# Shaping an antibody around a bacterial STAS domain

An arginine stands apart in this binding site. It sits in a loop, while the other site residues lie in helices, where they offer a stretch of hydrophobic surface and more positive charge. The target is a bacterial STAS domain-containing protein, and the binder is an antibody Fv. Every structure and binding outcome here comes from prediction, and nothing has been measured.

Target sequence: MQIVKIKQDMDAAAMASMKSEFEVLAASPKGIRLDLEKVEFIDSSGVGGIVFLFKRLRERSLDLSLINVDGQPLRLMQELRLGFLIKDIGGDLA

Starting antibody: VH: QVQLQQSGAELMKPGASVKISCKATGYTPTISGFAWVKQRPGHGLEWIGEIFPELGKINYNEKFKGKATFTADTSSNTAYMQLSSLTSEDSAVYYCARWDIDLQAFDYWGQGTTLTVSS VL: DIQMTQTTSSLSASLGDRVTISCRASQDIFLFLNWYQQKPDGTVKLLIYYADDLQSGVPSRFSGSGSGTDYSLTISNLEQEDIATYFCQQVLMLPLTFGGGTKLEIK

Computed backbone of the complex, before any changes:
């Protein structure tokens, strides 16, 4: 399991700047856990990046998970039925 | 292999209520839920809602809130949908389907239950 | 709500043909798109999940593709048992919604 801390919000500009990093993570030999402690906002570009990574890892039988999800990112993930990716919430994602 | 067995066809009068069952058999090693889907000719498939018995969660399509009520019996792996105040618009085939969290899909479907509401 | 549109309601093809069924979402659904097969007897099966992942036990002549708002199901080398109605479904947000279906018939 490789833990990767995301250091900025996940909007179109940020995702463009992190494109190469996400491509490297998609080729990782380990499951990936994204730490969203510093992420206060995610838009559709950020969701797209998370889904890209999830699908590429799943094709290789590896897991993606998210930790320290709070605020707007947490509300968005729950609205979009992406809560199954979130770890470290006392078991209840509702 | 998982199988979903639904209760048999129902012929009902307007104003009545009906309860349709969906029993799951087979091994289910992951958290999963039961969903209900309505199919009428010319109206396609409509998702009525879902119940996750082990999580204690129910989500209704707002369109069916007040019409459909979901319950489940975890000891028998059986889900139920009650339809109330029946009208001819409730005449349809009703499916239950298993939601697989890992797939994010309905990986198994029941055989369907035909409901006919006639005056 | 996310609307799912299958503009072709009925499609006729010959055995051995390659057919493509289209599905469009009213907004980006990020590959959270499933395909189901409903046989004439009412039996429903999952074919494809996550836009292009083949469900266990489904023949490899079925494939899915697409992204964003535009998705497709392709059946190569059409066989008699492929006579069915095919539905797409978005699973990104509630309420879960299906396309109107595409009925496949053999000429």
């Amino acid at each position: 399991m490789q833990i990767v801390k995301i250091k900025q919000d996940m909007d179109a500009a940020a995702m463009a700047s992190m494109k190469s990093e996400f491509e490297v993570l998609a080729a990782s030999p380990k499951g990936i856990r994204l730490d969203l402690e510093k992420v206060e906002f995610i838009d559709s570009s950020g969701v797209g990046g998370i889904v890209f990574l999830f699908k590429r890892l799943r094709e290789r039988s590896l897991d993606l998970s998210l930790i320290n999800v709070d605020g707007q990112p947490l509300r968005l993930m729950q609205e979009l039925r992406l809560g199954f990716l979130i770890k470290d919430i006392g078991g209840d994602l509702a | 292999q998982v199988q979903l067995q639904q209760s048999g066809a129902e012929l009902m009068k307007p104003g009545a209520s009906v309860k349709i069952s969906c029993k799951a058999t087979g091994y289910t090693p992951t958290i999963s839920g039961f969903a209900w889907v309505k199919q009428r000719p010319g109206h396609g498939l409509e998702w009525i809602g879902e119940i996750f018995p082990e999580l204690g969660k129910i989500n209704y399509n707002e369109k069916f809130k007040g019409k459909a009520t979901f319950t489940a019996d975890t000891s028998s792996n059986t889900a139920y949908m009650q339809l109330s105040s029946l009208t001819s618009e409730d005449s349809a085939v009703y499916y239950c389907a298993r939601w697989d969290i890992d797939l994010q899909a309905f990986d198994y479907w029941g055989q369907g239950t035909t409901l006919t509401v006639s005056s | 709500d996310i609307q799912m549109t299958q503009t072709t309601s009925s499609l006729s093809a010959s055995l051995g043909d390659r057919v493509t069924i289209s599905c469009r979402a009213s907004q980006d659904i990020f590959l959270f798109l499933n395909w189901y097969q409903q046989k004439p007897d009412g039996t429903v099966k999952l074919l494809i999940y996550y836009a292009d992942d083949l469900q266990s036990g489904v023949p490899s002549r079925f494939s899915g593709s697409g992204s964003g708002t535009d998705y497709s199901l392709t059946i190569s080398n059409l066989e008699q048992e492929d006579i069915a109605t095919y539905f797409c479904q978005q699973v990104l947000m509630l309420p879960l919604t299906f396309g109107g279906g595409t009925k496949l018939e053999i000429k």

Antibody residues carry H: for the heavy chain or L: for the light chain, and are numbered sequentially along each chain. Target residues have no prefix, so the loop arginine is simply R81. Each trial makes a swap in the baseline, the best design up to that point.

## The basic patch at K55 and R58

The first trial is H:L103->A, in CDR-H3, where the leucine only grazes R58. Basically, the swap pushes predicted binding nowhere, and the baseline stays. Alanine makes no lasting contact with the target, so the leucine side chain probably contributes little.

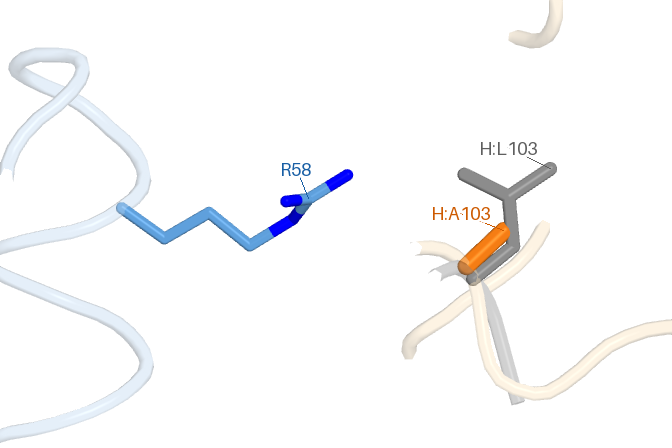
H:L103->A beside R58, with the old side chain in gray, the new one in orange and the target in blue. Dashes in these pictures mark polar contacts in a single prediction; some don't hold up in repeat predictions, and the text doesn't count them.

L:D53->G changes a CDR-L2 aspartate that forms a salt bridge with K55. Per the model, binding moves downward relative to the baseline. Glycine has no side chain to offer the lysine, and L:Y50 also loses its contact with R58. The acid seems to help hold this loop against the positively charged helix.

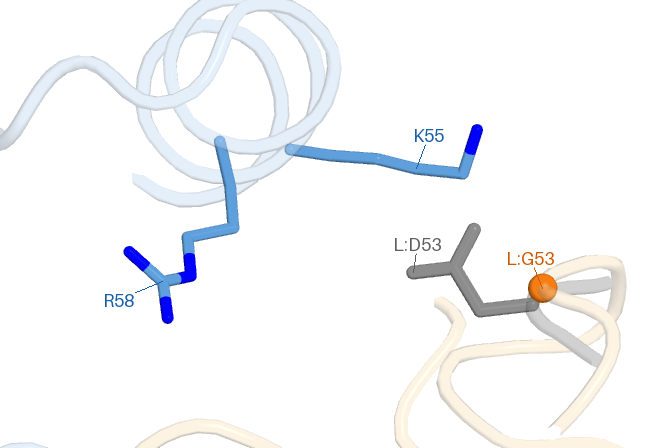
L:D53->G with the target's K55 and R58.

L:D53->E lengthens that same partner of K55 by a methylene group. When introduced into this binder, it improves predicted binding and becomes the baseline. Glutamate forms salt bridges with K55 and R58, and also rests against R58. The extra reach likely lets it serve basic residues a helical turn apart.

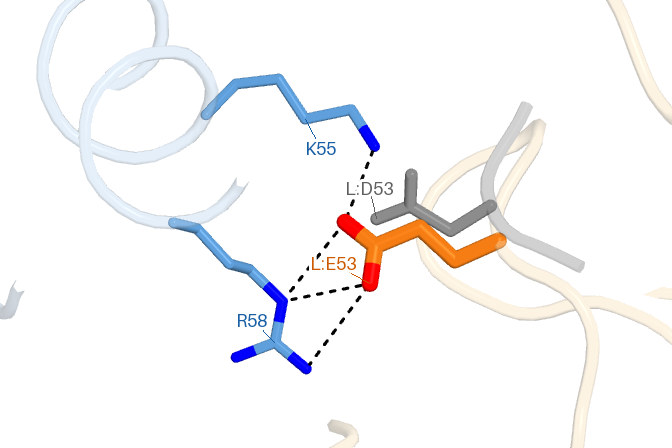
L:D53->E near K55 and R58.

## Between the R81 loop and the helical face

L:L94->Y replaces a CDR-L3 leucine that lies against R81. The swap pushes modelled binding upward, and it joins L:E53 in the baseline. Tyrosine keeps the packing and adds a hydrogen bond to R81. L:V91 gains a backbone hydrogen bond to the arginine too, while H:E50 loses its salt bridge there. The trade plausibly pays because tyrosine suits both sides of arginine's character, with a ring for its flat surface and a hydroxyl for its polar groups.

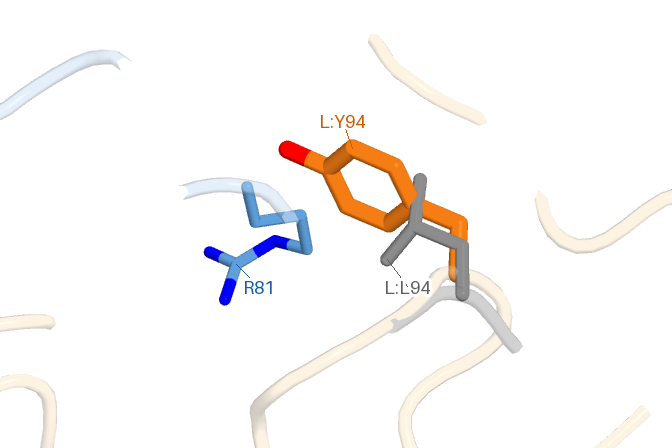
L:L94->Y alongside R81.

L:E53->D shortens the glutamate spanning K55 and R58, restoring the original residue with L:Y94 now in place. Per the model, binding moves sharply downward, so glutamate stays. Aspartate manages salt bridges to the same residues here, but no longer packs against R58. Charge alone appears insufficient: the longer chain probably supplies useful surface and a more comfortable geometry.

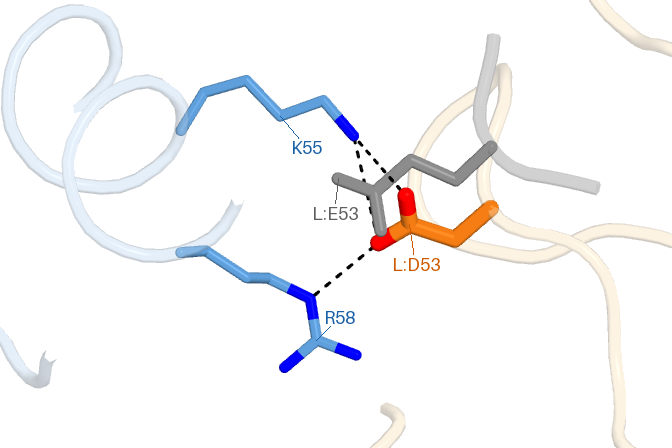
L:E53->D with K55 and R58.

L:F30->T alters a CDR-L1 phenylalanine that covers S44, V47 and G48. In this binder, it severely impairs predicted binding and is dropped. The model cannot place the antibody with confidence, so there are no new contacts to read. Small residues such as serine and glycine leave room on a helix for a broad ring, and threonine is probably too short and polar to fill it.

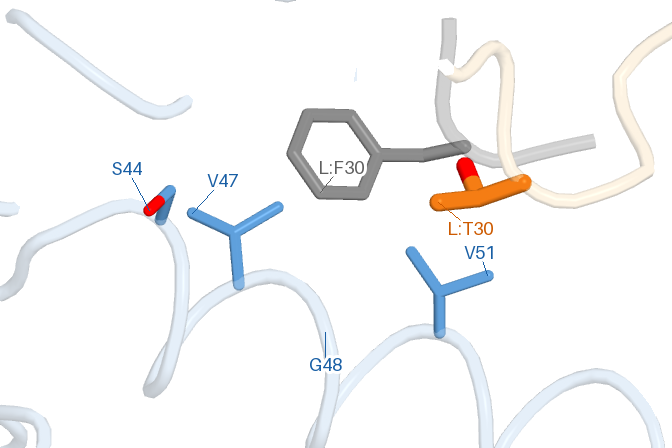
L:F30->T by S44, V47, G48 and V51.

## The acid facing K55

L:D52->E extends the other CDR-L2 acid, also salt-bridged to K55. Basically, it pushes computed binding far downward, and aspartate is retained. Glutamate keeps the bridge and packs against the lysine, but its neighbors suffer. L:E53 loses K55 and ends up near the like-charged E59, and L:Y50 loses a backbone hydrogen bond to K55.

Contacts gained elsewhere, H:E50 with R81 and L:F30 with V51, do not make up for it. The lengthening that suits position 53 seems to disturb the arrangement around K55 when made next door.

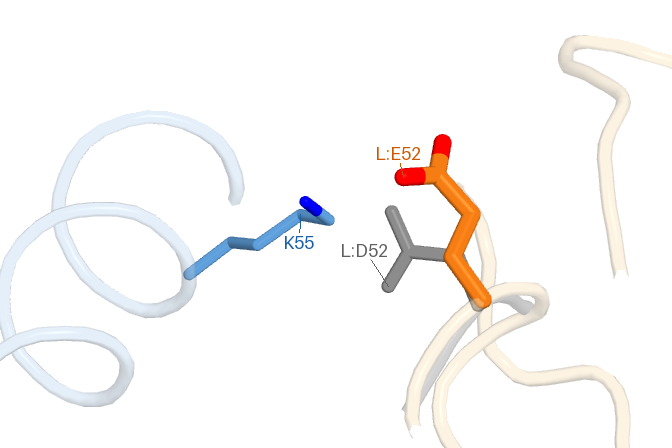
L:D52->E facing K55.

## The heavy chain's CDR-H3

H:W99->Y exchanges a tryptophan that just brushes R81. Modelled binding moves downward, and the baseline holds. The tyrosine forms a hydrogen bond to R81, as does H:Q104, so the contacts do not explain the loss. Tryptophan's larger ring may support the surrounding antibody structure.

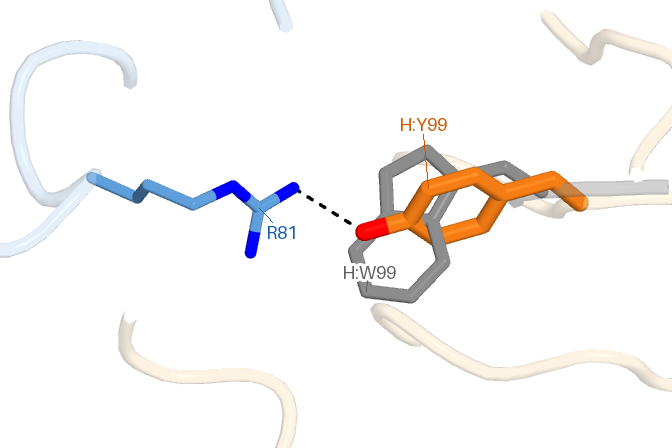
H:W99->Y next to R81.

H:L103->P revisits the leucine at the fringe of R58. When introduced, it impairs predicted binding and is set aside. Proline has no persistent target contact, though H:Q104 again picks up a hydrogen bond to R81. Since alanine is tolerated here, the likely problem is proline's restricted backbone, which could reshape CDR-H3.

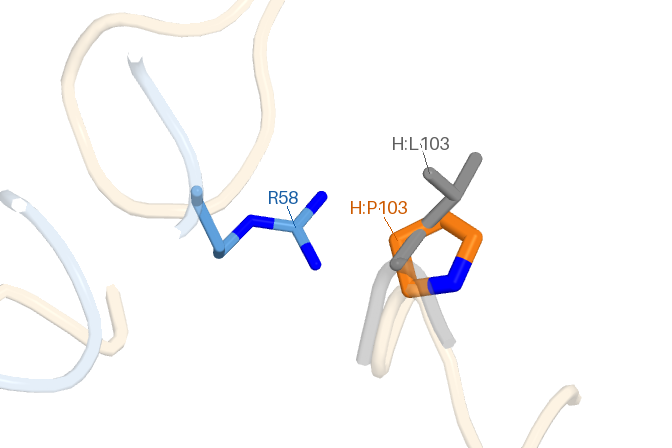
H:L103->P near R58.

H:Q104->W puts a large aromatic in place of a glutamine that leans on F84. This pushes predicted binding steeply downward, so glutamine stays. No reliable bound arrangement emerges. Pairing a ring with F84 sounds attractive, but tryptophan may simply be too bulky for the space.

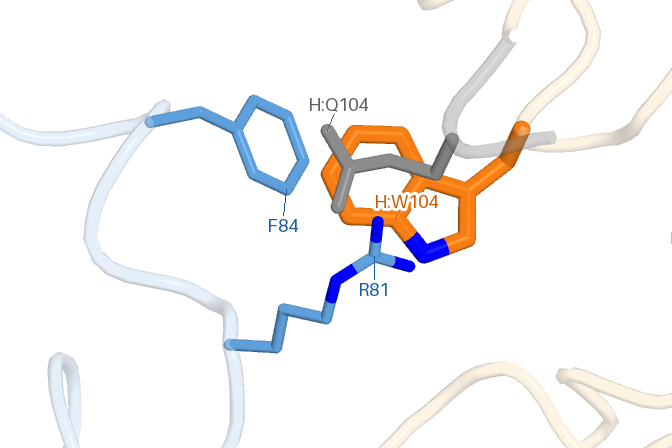
H:Q104->W with R81 and F84.

## Light-chain contacts from F54 to L80

L:D52->W replaces the short acid paired with K55. Per the model, binding falls far below the baseline, and the swap is discarded. The complex has no trustworthy predicted geometry. Tryptophan removes the charge and adds bulk where even glutamate seems disruptive, and either could be responsible.

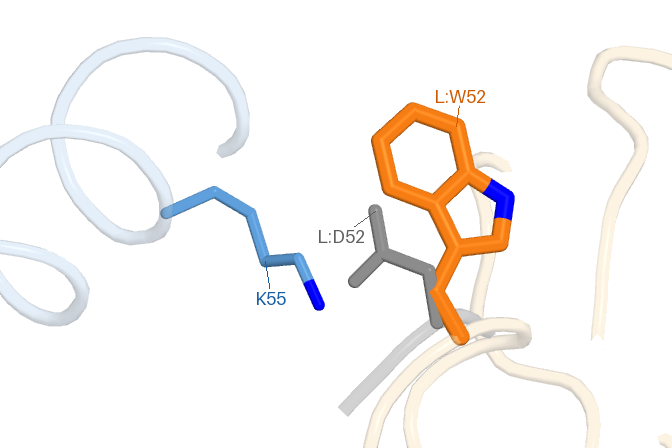
L:D52->W beside K55.

L:L92->D changes a CDR-L3 leucine nestled against L80. In this binder, it badly impairs predicted binding, and leucine is kept. Again the antibody's placement is uncertain. A carboxylate against L80 would probably give up water without getting a partner in return, so even a target with several basic residues need not welcome acids everywhere.

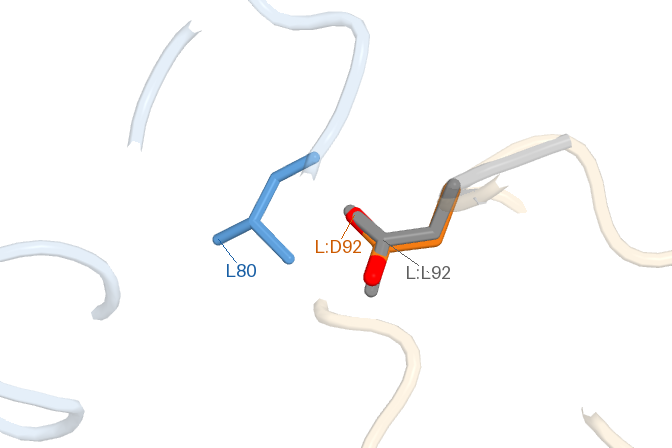
L:L92->D near L80, with the variant laid onto the baseline's pose.

L:Y50->I swaps a CDR-L2 tyrosine that lies across F54, K55 and R58 and has a backbone hydrogen bond to K55. Basically, it pushes predicted binding upward and becomes the baseline. Isoleucine keeps all of those interactions. Meanwhile L:F32 gains contact with F54, and H:D102 recovers a backbone hydrogen bond to R58 seen in the starting design. The more compact side chain may let its neighbors settle closer to the helix.

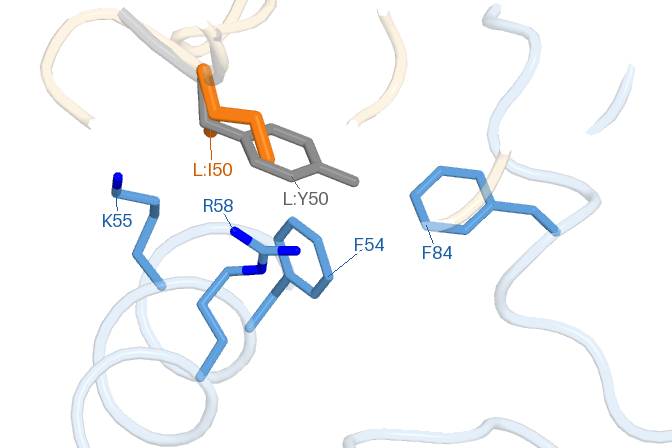
L:Y50->I among F54, K55, R58 and F84.

L:D52->S puts a small, neutral residue in place of the aspartate bridging to K55. Computed binding moves strongly downward, and the baseline is unchanged. Serine offers the lysine a hydrogen bond instead of a salt bridge, and L:M93 loses contact with E79. Taken with glutamate and tryptophan, this suggests that the position needs negative charge and short reach together.

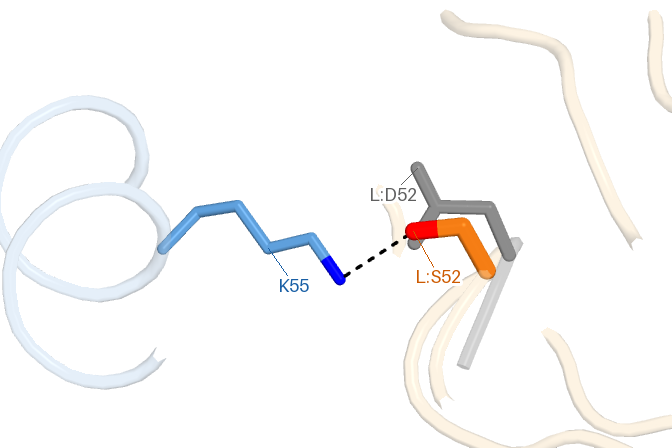
L:D52->S opposite K55.

## Rings at R81 and the hydrophobic patch

L:Y94->H changes the tyrosine that packs against R81 and hydrogen-bonds to it. When introduced, it impairs predicted binding, so tyrosine remains. Histidine makes the same kinds of contact, the H:E50 salt bridge returns, and L:L92 forms a backbone-to-backbone hydrogen bond with R81. However, L:V91 loses its bond to R81, and L:M93 lets go of E79. Tyrosine's longer reach may position CDR-L3 better, though such mixed changes leave the cause unclear.

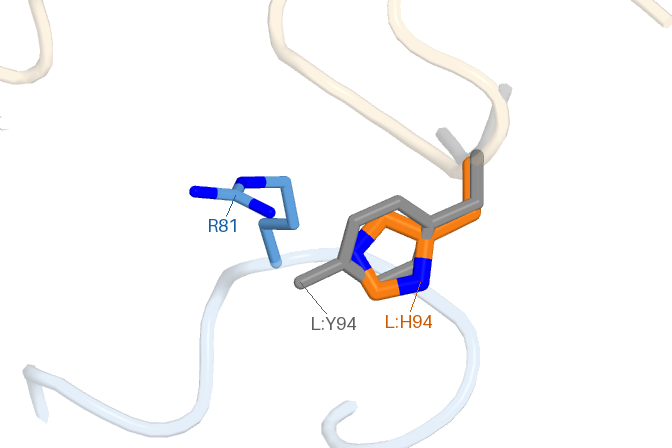
L:Y94->H against R81.

L:F32->Y adds a hydroxyl to a CDR-L1 ring surrounded by V51, F54, L82 and F84. The swap pushes predicted binding far downward and is not kept. The model finds no convincing way to seat the antibody. In such nonpolar surroundings, the hydroxyl probably lacks both room and a hydrogen-bond partner.

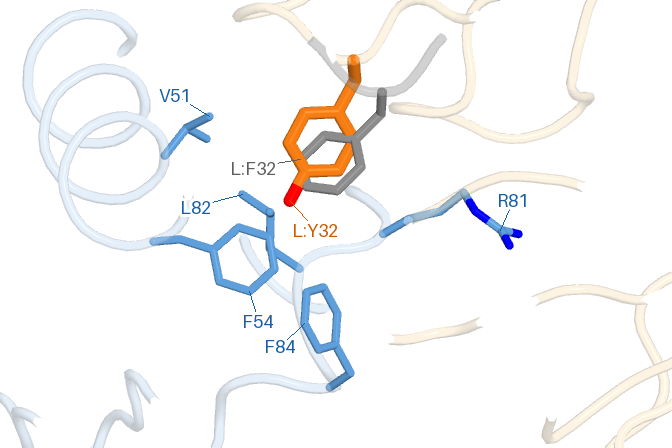
L:F32->Y with V51, F54, R81, L82 and F84.

## What the target wants

The best design carries L:Y50->I/L:D53->E/L:L94->Y. It is predicted to bind far better than the starting antibody, and its interface is modelled with confidence.

Final antibody: VH: QVQLQQSGAELMKPGASVKISCKATGYTPTISGFAWVKQRPGHGLEWIGEIFPELGKINYNEKFKGKATFTADTSSNTAYMQLSSLTSEDSAVYYCARWDIDLQAFDYWGQGTTLTVSS VL: DIQMTQTTSSLSASLGDRVTISCRASQDIFLFLNWYQQKPDGTVKLLIYIADELQSGVPSRFSGSGSGTDYSLTISNLEQEDIATYFCQQVLMYPLTFGGGTKLEIK

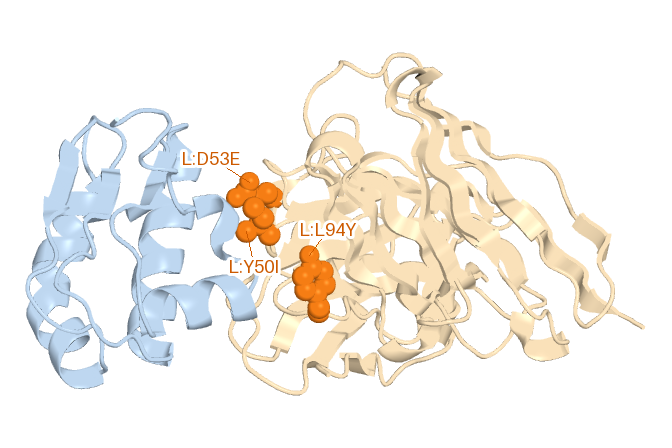
The final complex, with the target in pale blue, the antibody in pale orange and side chains that differ from the start as orange spheres.

The predictions favor an interface carried mostly by the light chain. Its hydrophobic contacts call for nonpolar side chains: L:F30 over S44, V47 and G48, L:F32 among V51, F54, L82 and F84, and L:L92 against L80. More polar replacements fare much worse at each.

At K55 and R58, the predictions favor acids of particular lengths, a short L:D52 and a longer L:E53, beside a compact hydrophobic L:I50. At R81 they prefer L:Y94, which combines packing with hydrogen bonding, over leucine or histidine.

In CDR-H3, they favor keeping H:W99 and H:Q104, while H:L103 can shrink to alanine. Avoid proline there, tryptophan in place of H:Q104, and changes to the length or charge of L:D52. Be wary, too, of judging a swap by the bonds it adds, since several variants gain an interaction with R81 and are still predicted to bind less well.